Scientist: The target is tRNA N6-adenosine threonylcarbamoyltransferase from Bartonella tribocorum: MRLLGIETSCDETAAAVIEYNNESSSRILSNIVWSQIDHHAPYGGVVPEIAARAHVEILDHLILQALTEANTKLKDIDGIAATSGPGLIGGLLVGVMSAKALSLATGKPFIAVNHLEGHALTAVLTHNVKFPYLLLLVSGGHTQTILVHGVGNYQRLGTTIDDALGEAFDKTAKLLGLPYPGGPALEKAALLGDKNRIPLPRPLKGEKRLDFSFSGLKTAVRQAATAIAPLTENDVADIAASFQAAVTDTVRDRVHLALQHFTHQYPLSHDQEKHSPALVVAGGVAANQALRSTLQELAHQHGFEFIAPPLSLCTDNAAMIAFAGAQKLAQGETSSLDIAPRSRWPLDEKAIPLIGMGRRGTKA

The starting binder is: DDEADKAIKKFLKALMEDDLDDIMDVVSALLKLARKFFKKFEKLDEDDDDDDDEEEREKKMQKYYEELQKVLEKILKAKKKKK

A model of the two together, with the target as the first chain:
């Protein structure tokens, strides 16, 4: 089974072709990603109108490139999957409309895919991870721990109550005068800094709830930076290092509780033929070496395998969308051409909403 | 209107020829229509971060989506008539 995947939810335009196999390894035949970083850098963050316009200009070229690199004719595709939410509505519309047009032209099924589900299932594609597993998902405006029981069966254990981890990095980098994208820039600056110089809070540490909080950390960084302004390069490096250490400690504490919750729900087996459970990391958090190392150590301490997809598949891409679509299609699931994209679409729709409860609907 | 008719004509040609390039021309034509709708967003002031303004932008985008969906429905109708 060959699926075409389309991803246009944020600042990356992507198309991919995968070869899905139920009983053996699936293959990525092509995975074309075009980043809009240079378009957004002057503004210090993603600008929705710029993102939507960029998708419109290039998506059809990327689809053709994905098919060509996969040595696949459009008539030989078994389905067209597109991210239908969550994300920026303008970008989502571009991808979904393109997928619907392809579905109408070819007579092949359309599959609407949740962007977060794409990230959640990538480790199944790359590492054949067995259900159930614990997922730490950091992508775009999302920071969640999710118990993955199976395809389509997700239980949110915790989420951020304010800023997402990526937002906290970007806002702190902007405060320090570091370039966009802020995560890599802040990580680079932190390598040169003293992580112990600036005392910063570890929000919610020691509390029983599994949720994350990062906005108080942003406030503390602003206060510390103001107190020693104007900032030297050494001051920037020290604040960046101290911030990253505080984030790392916060994530460690919150994931520690999530691992305990997982083990309570799925006790370790005495059967020597059973696999160790997995801690899966998805999204941009897998690219940060301090967080990655901390989570690897934490997984080991709990008797879990640490699994992250290759870094190129931890960021937004269309191969994950094609793979999620293939799993749905293999189960006989397709989507109506009448469905509309959703800017807000929680992965666990049964969970109590904590952010984005306003007029735009539930975010997480 | 003329743009919708062009998209329908291109779709019917692609169906009859079963050619990858002709099918991709339908996608490109629909993206050209989407560019015209997005031009209205270039006039919006980006300095306003009010949630009400974001909701209004989302409503406008949904309206443009519905217009593009009507084009796709016309193409589907034309395909059924040819059968």
């Amino acid at each position: 089974m060959r699926l075409l995947g389309i991803e246009t939810s944020c600042d990356e335009t992507a198309a991919a072709v995968i070869e899905y196999n139920n009983e053996s390894s699936s293959r990525i035949l092509s995975n074309i990603v075009w980043s809009q970083i240079d378009h957004h850098a002057p503004y210090g963050g993603v600008v929705p109108e710029i993102a939507a316009r960029a998708h419109v200009e290039i998506l059809d070229h990327l689809i053709l490139q994905a098919l060509t690199e996969a040595n696949t004719k459009l008539k030989d595709i078994d389905g067209i999957a597109a991210t239908s939410g969550p994300g920026l509505i303008g970008g989502l519309l571009v991808g979904v409309m393109s997928a619907k047009a392809l579905s109408l032209a070819t007579g092949k099924p359309f599959i609407a895919v949740n962007h977060l589900e794409g990230h959640a299932l990538t480790a199944v594609l790359t590492h054949n991870v067995k259900f159930p597993y614990l997922l730490l998902l950091v992508s775009g405006g999302h920071t969640q721990t999710i118990l993955v029981h199976g395809v389509g069966n997700y239980q949110r254990l915790g989420t951020t109550i304010d800023d997402a981890l990526g937002e906290a990095f970007d806002k702190t980098a902007k405060l320090l005068g570091l370039p966009y994208p802020g995560g890599p820039a802040l990580e680079k600056a932190a390598l040169l800094g003293d992580k112990n110089r600036i005392p910063l809070p570890r929000p919610l540490k020691g509390e029983k709830r599994l949720d994350f909080s990062f906005s108080g950390l942003k406030t503390a960084v602003r206060q510390a930076a103001t107190a020693i302004a104007p900032l030297t390069e050494n001051d920037v490096a020290d604040i960046a290092a101290s911030f990253q250490a505080a984030v790392t400690d916060t994530v460690r504490d919150r994931v520690h509780l999530a691992l305990q919750h997982f083990t309570h729900q799925y006790p370790l087996s005495h059967d020597q033929e059973k696999h160790s459970p997995a801690l899966v990391v998805a999204g941009g958090v897998a690219a940060n070496q301090a967080l990655r190392s901390t989570l690897q150590e934490l997984a080991h301490q709990h008797g879990f395998e640490f699994i992250a997809p290759p870094l190129s598949l931890c960021t937004d891409n269309a191969a994950m969308i094609a793979f999620a679509g293939a799993q749905k299609l293999a189960q006989g699931e397709t989507s109506s051409l009448d469905i509309a994209p959703r800017s807000r679409w929680p992965l666990d729709e049964k969970a109590i909403p904590l952010i984005g409860m306003g007029r735009r609907g539930t975010k997480a | 209107d003329d743009e919708a008719d062009k998209a329908i004509k291109k779709f019917l040609k692609a169906l009859m020829e079963d050619d990858l390039d002709d099918i991709m021309d339908v996608v490109s034509a629909l993206l050209k229509l989407a560019r015209k709708f997005f031009k209205k967003f270039e006039k919006l002031d980006e300095d306003d971060d009010d949630d009400d303004d974001e909701e209004e932008r989302e409503k406008k985008m949904q309206k443009y989506y519905e217009e593009l969906q009507k084009v796709l429905e016309k193409i589907l109708k034309a395909k059924k008539k040819k059968k």

Colleague: All structures and binding effects here are computational predictions, with no experimental measurements behind them.

Scientist: Does S28T make the binder stick better?

Colleague: No, predicted binding stays roughly where it was, so the baseline stands. Serine and threonine on binder helix 2 both hydrogen-bond to target D60, and the extra methyl seems to add little.

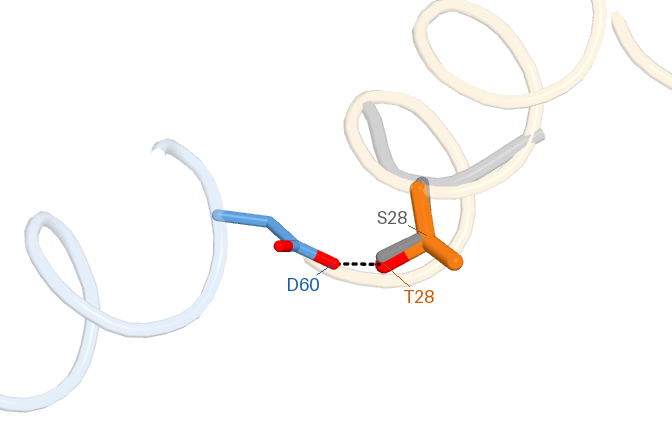
S28T beside target D60, with the old side chain gray, the new one orange and target residues blue. Throughout, dashed lines are the polar contacts of just the one model drawn; the text follows the consensus of the predictions, so the two can differ.

Scientist: Would you expect A4I with Y65F to destabilise the complex?

Colleague: No, it is likely stabilised, and this mutant becomes the baseline. Binder position 4 makes no steady contact either way. On helix 3, F65 gives up tyrosine's hydrogen bonds to target K100 and the I339 backbone but stays against L93 and M97. That greasy patch may suit a nonpolar ring, though neither mutation is tested alone.

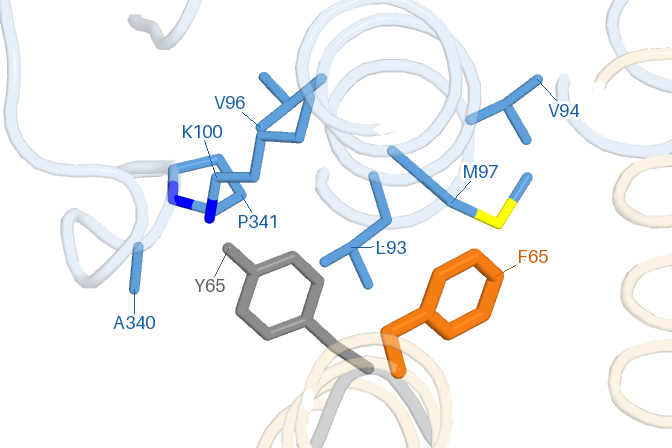
Y65F with target L93, M97, K100, A340 and P341.

Scientist: What's the verdict on Q62F?

Colleague: Unfavourable, with weaker predicted binding, so it is dropped. Binder Q62 lies against target I89 and L93 and hydrogen-bonds to the P341 backbone. Phenylalanine cannot make that bond, which may matter in this baseline, but the mutant cannot be placed reliably enough to tell.

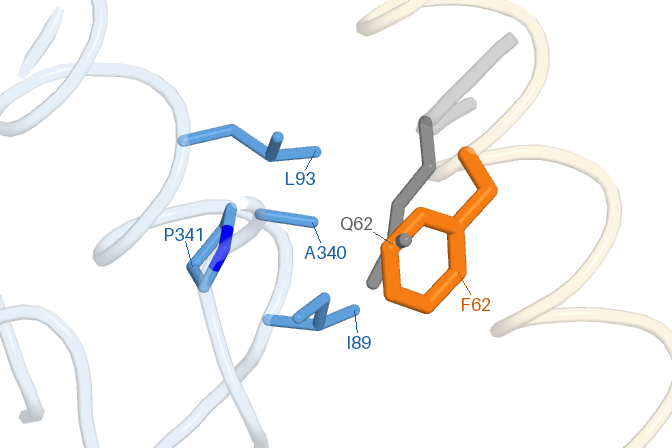
Q62F with target I89, L93, A340 and P341.

Scientist: Does E58N tighten binding?

Colleague: No, the prediction is about the same, and the baseline keeps E58. Asparagine retains the contact with target I89 but loses the salt bridge to R360, suggesting that bridge contributes little.

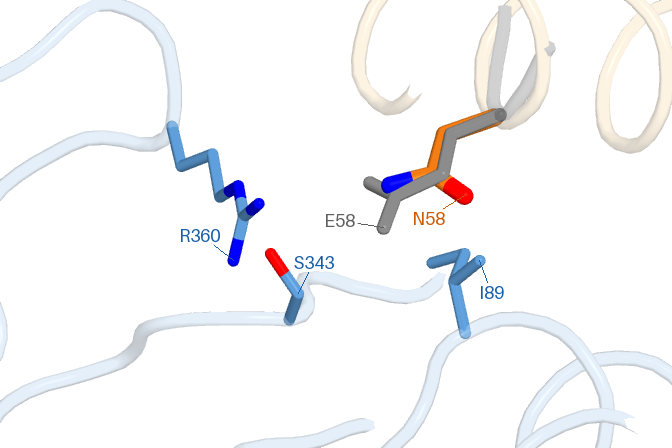
E58N with target I89, S343 and R360.

Scientist: Would A34I, L68V and L72F together destabilise the complex?

Colleague: No, it is likely more stable, and all three join the baseline. Binder A34 only grazes the target, whereas I34 rests against target V56 and V94. Position 68 stays marginal, and position 72 moves from target A101 and L104 to M97. Fuller hydrophobic packing may help, but the pose also shifts, losing binder Q62's bond to the P341 backbone, so credit is hard to assign.

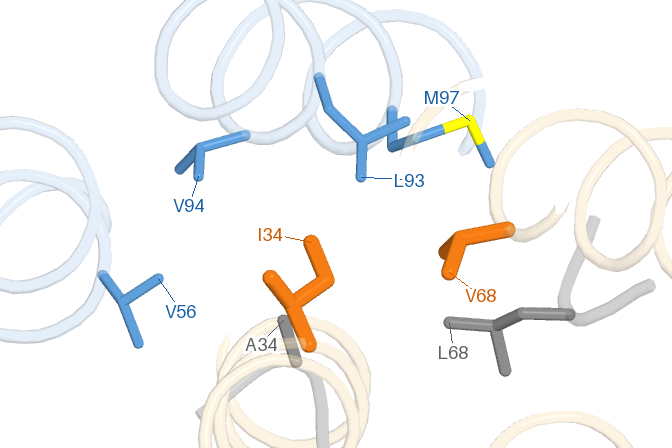
A34I and L68V with target V56, L93, V94 and M97.

Scientist: What's the verdict on L20F, S28T, R35K and Q62F?

Colleague: Favourable: predicted binding improves, and all four are carried forward. Binder position 20 stays out of steady contact, T28 keeps the hydrogen bond to target D60, and K35 keeps the salt bridge to E57. F62 trades a hydrogen bond with target S343 for contact with L93, alongside I89. Q62F alone was unfavourable earlier, so the shifted pose or the accompanying mutations may accommodate the ring.

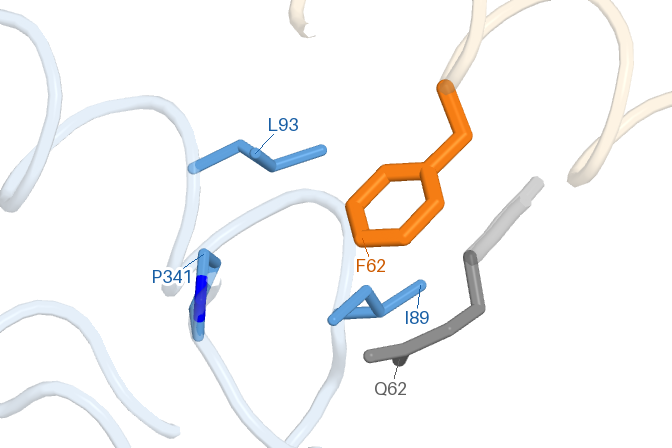
Q62F with target I89, L93 and P341, the old binder overlaid on the new pose.

Scientist: Do E58Y and E73D make it stick better?

Colleague: No, they make predicted binding worse, and both are discarded. Binder E58 has no steady contact here, while Y58 reaches target E49, I89 and G90. The shorter D73 loses glutamate's hydrogen bonds to target S336 and the L337 backbone, yet remains near the like-charged D338. That loss may outweigh the new contacts, or the tyrosine may itself be unhelpful.

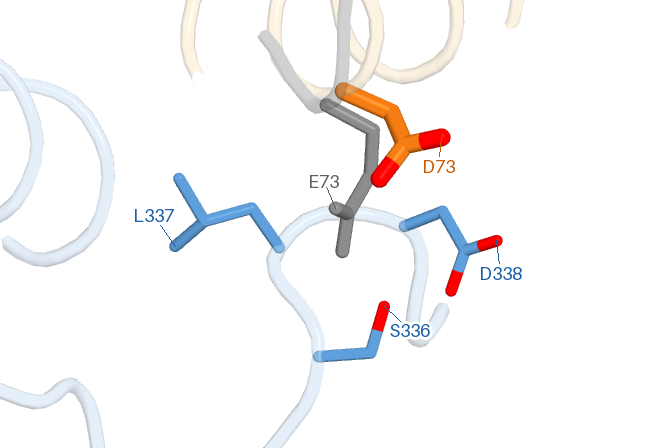
E73D with target S336, L337 and D338.

Scientist: Would you expect I23L, M24I, V26I and V27F to destabilise the complex?

Colleague: Yes, it is likely much less stable, so the baseline stays. The original helix 2 residues fit against a largely hydrophobic target surface that includes I63, L74, A101 and L102. The mutant has no trustworthy pose. All the replacements are nonpolar, so shape is a plausible problem, perhaps the bulky F27.

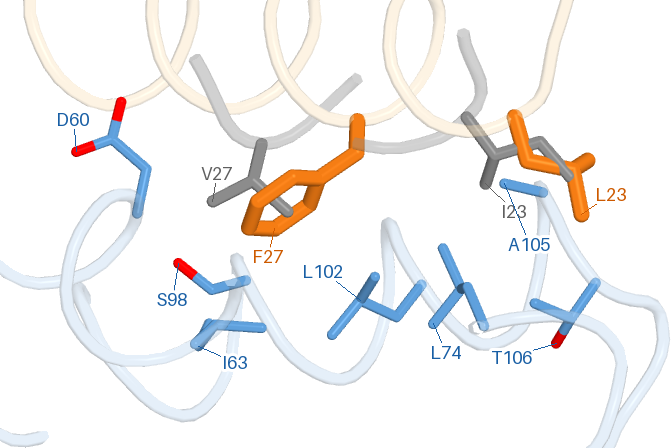
V27F and I23L with target D60, I63, L74, L102 and T106.

Scientist: What's the verdict on E58N in the current baseline?

Colleague: Unfavourable this time: predicted binding weakens, and E58 stays. The glutamate has no steady contact, and asparagine only brushes target I89. Distant contacts disappear, including binder E73's hydrogen bond to target S336, but the local contacts don't explain the decline.

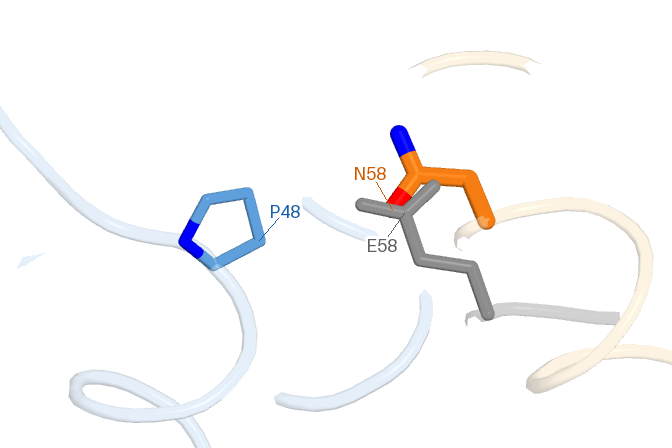
E58N near target P48, the old binder overlaid on the new pose.

Scientist: Do L30I, F38H and F65H improve binding?

Colleague: No, predicted binding is far worse, and none is kept. Binder I30 still meets target M97. F38 sits against target A52, R53, V56 and V94, while H38 merely skims A52. H65 keeps target L93 and gains A340 and P341, but loses M97. Smaller, more polar rings probably suit these hydrophobic surfaces poorly.

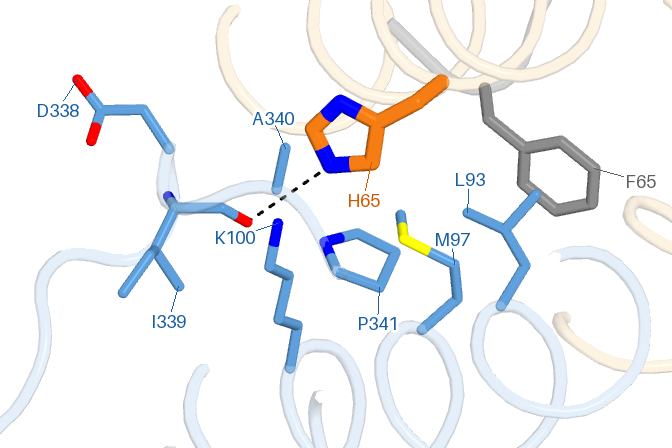
F65H with target L93, M97, A340 and P341.

Scientist: Would I23G with M24R destabilise the complex?

Colleague: Yes, it is likely destabilised, so the baseline holds. Glycine removes the side chain that meets target L74 and T106, and it tends to weaken helices. Binder M24 spans target D60, I63, L64 and L74, whereas R24 keeps only L64 and forms no salt bridge with D60. Lost nonpolar packing is a likely cause.

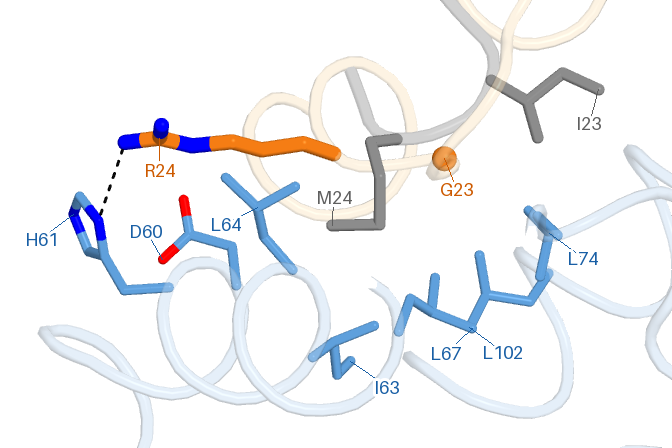
M24R and I23G with target D60, I63, L64, L74 and L102.

Scientist: What's the verdict on L15H, V26F, I34V and E73Q?

Colleague: Strongly unfavourable for predicted binding, so all are dropped. In the baseline, binder L15 touches target L104 and A105, V26 touches A101 and A105, I34 touches V56 and V94, and E73 bonds to S336 and L337. The mutant's placement is too uncertain to read. Added polarity at 15, bulk at 26 or reduced filling at 34 could each contribute.

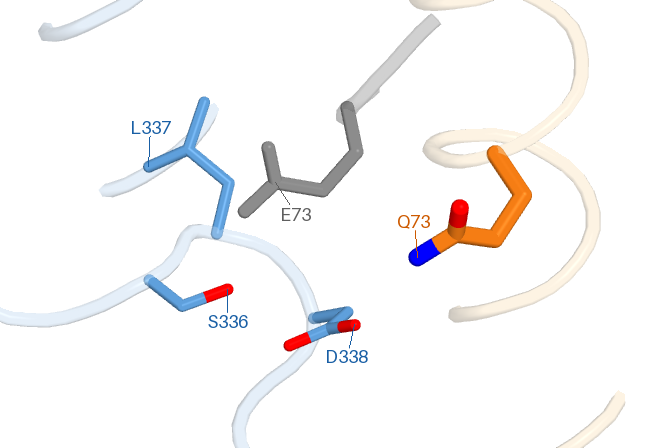
E73Q with target S336, L337 and D338, the mutant overlaid on the baseline pose.

Scientist: Do L30K and E58R help it stick?

Colleague: No, predicted binding is much weaker, and the baseline is unchanged. Binder L30 nestles against target M97 and S98, while E58 has no steady partner. No dependable pose emerges for the mutant. Burying lysine's charge beside M97 could be costly, though R58 may share the blame.

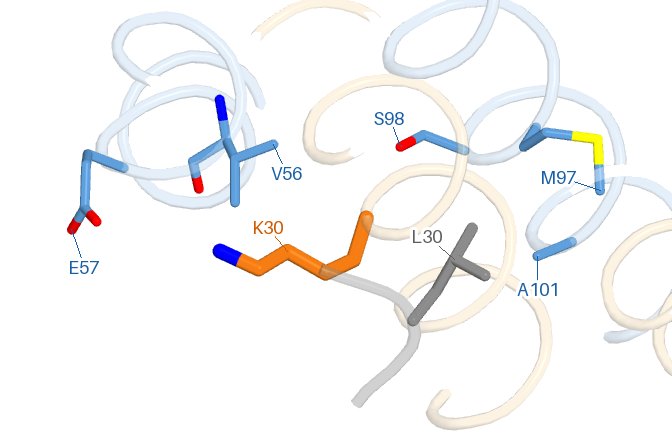
L30K with target M97, S98 and A101, the mutant overlaid on the baseline pose.

Scientist: Would you expect Y64V to destabilise the complex?

Colleague: No, it is likely stabilised, giving a new baseline. Binder Y64 has no steady target contact, but V64 reaches target L93, as binder I34 and F38 now do, while F62 loses it. The smaller side chain may let the helices settle more closely around that leucine.

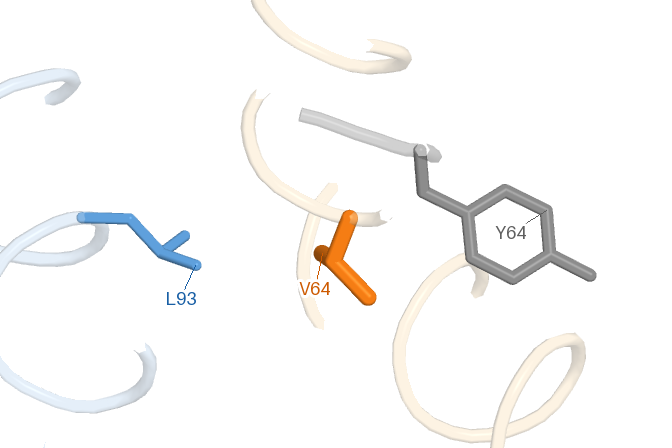
Y64V with target L93, the old binder overlaid on the new pose.

Scientist: What's the verdict on F20Y, E58I, V68T and K79D?

Colleague: Unfavourable, with far weaker predicted binding, so none is kept. Unlike F20, binder Y20 reaches target L74, K75 and T106, hydrogen-bonding to the T106 backbone. However, I58 loses the contact and backbone hydrogen bond that E58 now makes with target I89. T68 puts a hydroxyl beside target M97, and position 79 stays peripheral. Binder I34 also loses target L93 and V94, so gains at the edge may not offset a disturbed core.

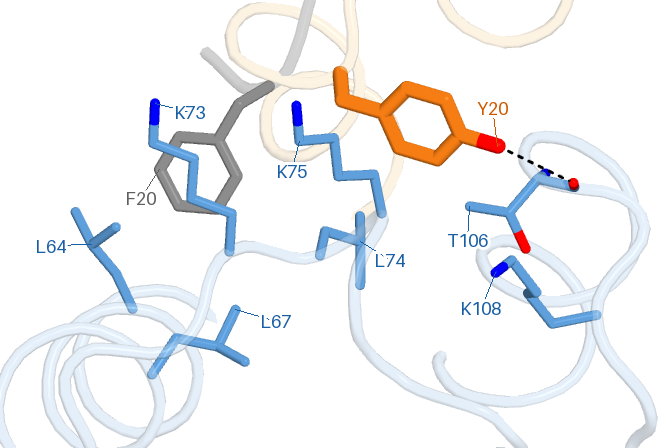
F20Y with target L74, K75 and T106.

Scientist: Which design comes out best overall?

Colleague: The baseline carrying A4I, L20F, S28T, A34I, R35K, Q62F, Y64V, Y65F, L68V and L72F, predicted to bind far better than the start through a confidently modelled interface: DDEIDKAIKKFLKALMEDDFDDIMDVVTALLKLIKKFFKKFEKLDEDDDDDDDEEEREKKMFKVFEEVQKVFEKILKAKKKKK

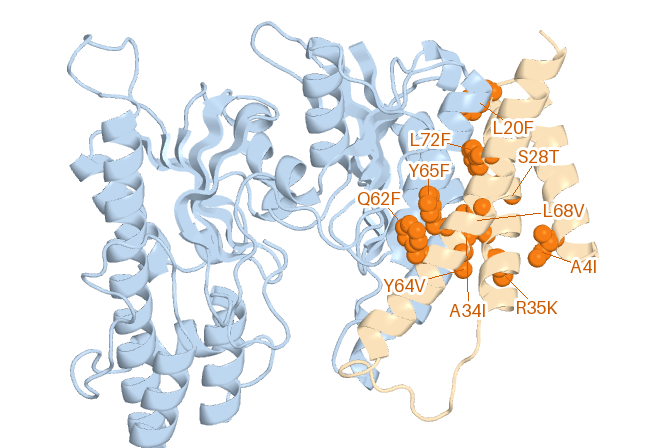
The final complex, with the target pale blue, the binder pale orange and side chains that differ from the start as orange spheres.

Scientist: So what does this target want from a binder?

Colleague: The predictions favour a well-fitted hydrophobic face on binder helices 2 and 3. That means aliphatic side chains at 30, 34, 64 and 68 and phenylalanines at 38, 62, 65 and 72, covering target V56, I89, L93, V94 and M97. Binder L15, I23, M24, V26 and V27 extend the face toward target I63, L74 and A101 to A105.

Around it, they favour a hydroxyl at binder 28 for target D60, a positive charge at 35 for E57, and keeping glutamate at 58 and 73. The final model also pairs binder E42 with target R53, R57 with E49, and Q69 with K100.

They disfavour charge or histidine in the hydrophobic face, glycine at 23 and extra bulk at 26 or 27, although those lessons come from combined mutations whose individual effects remain uncertain.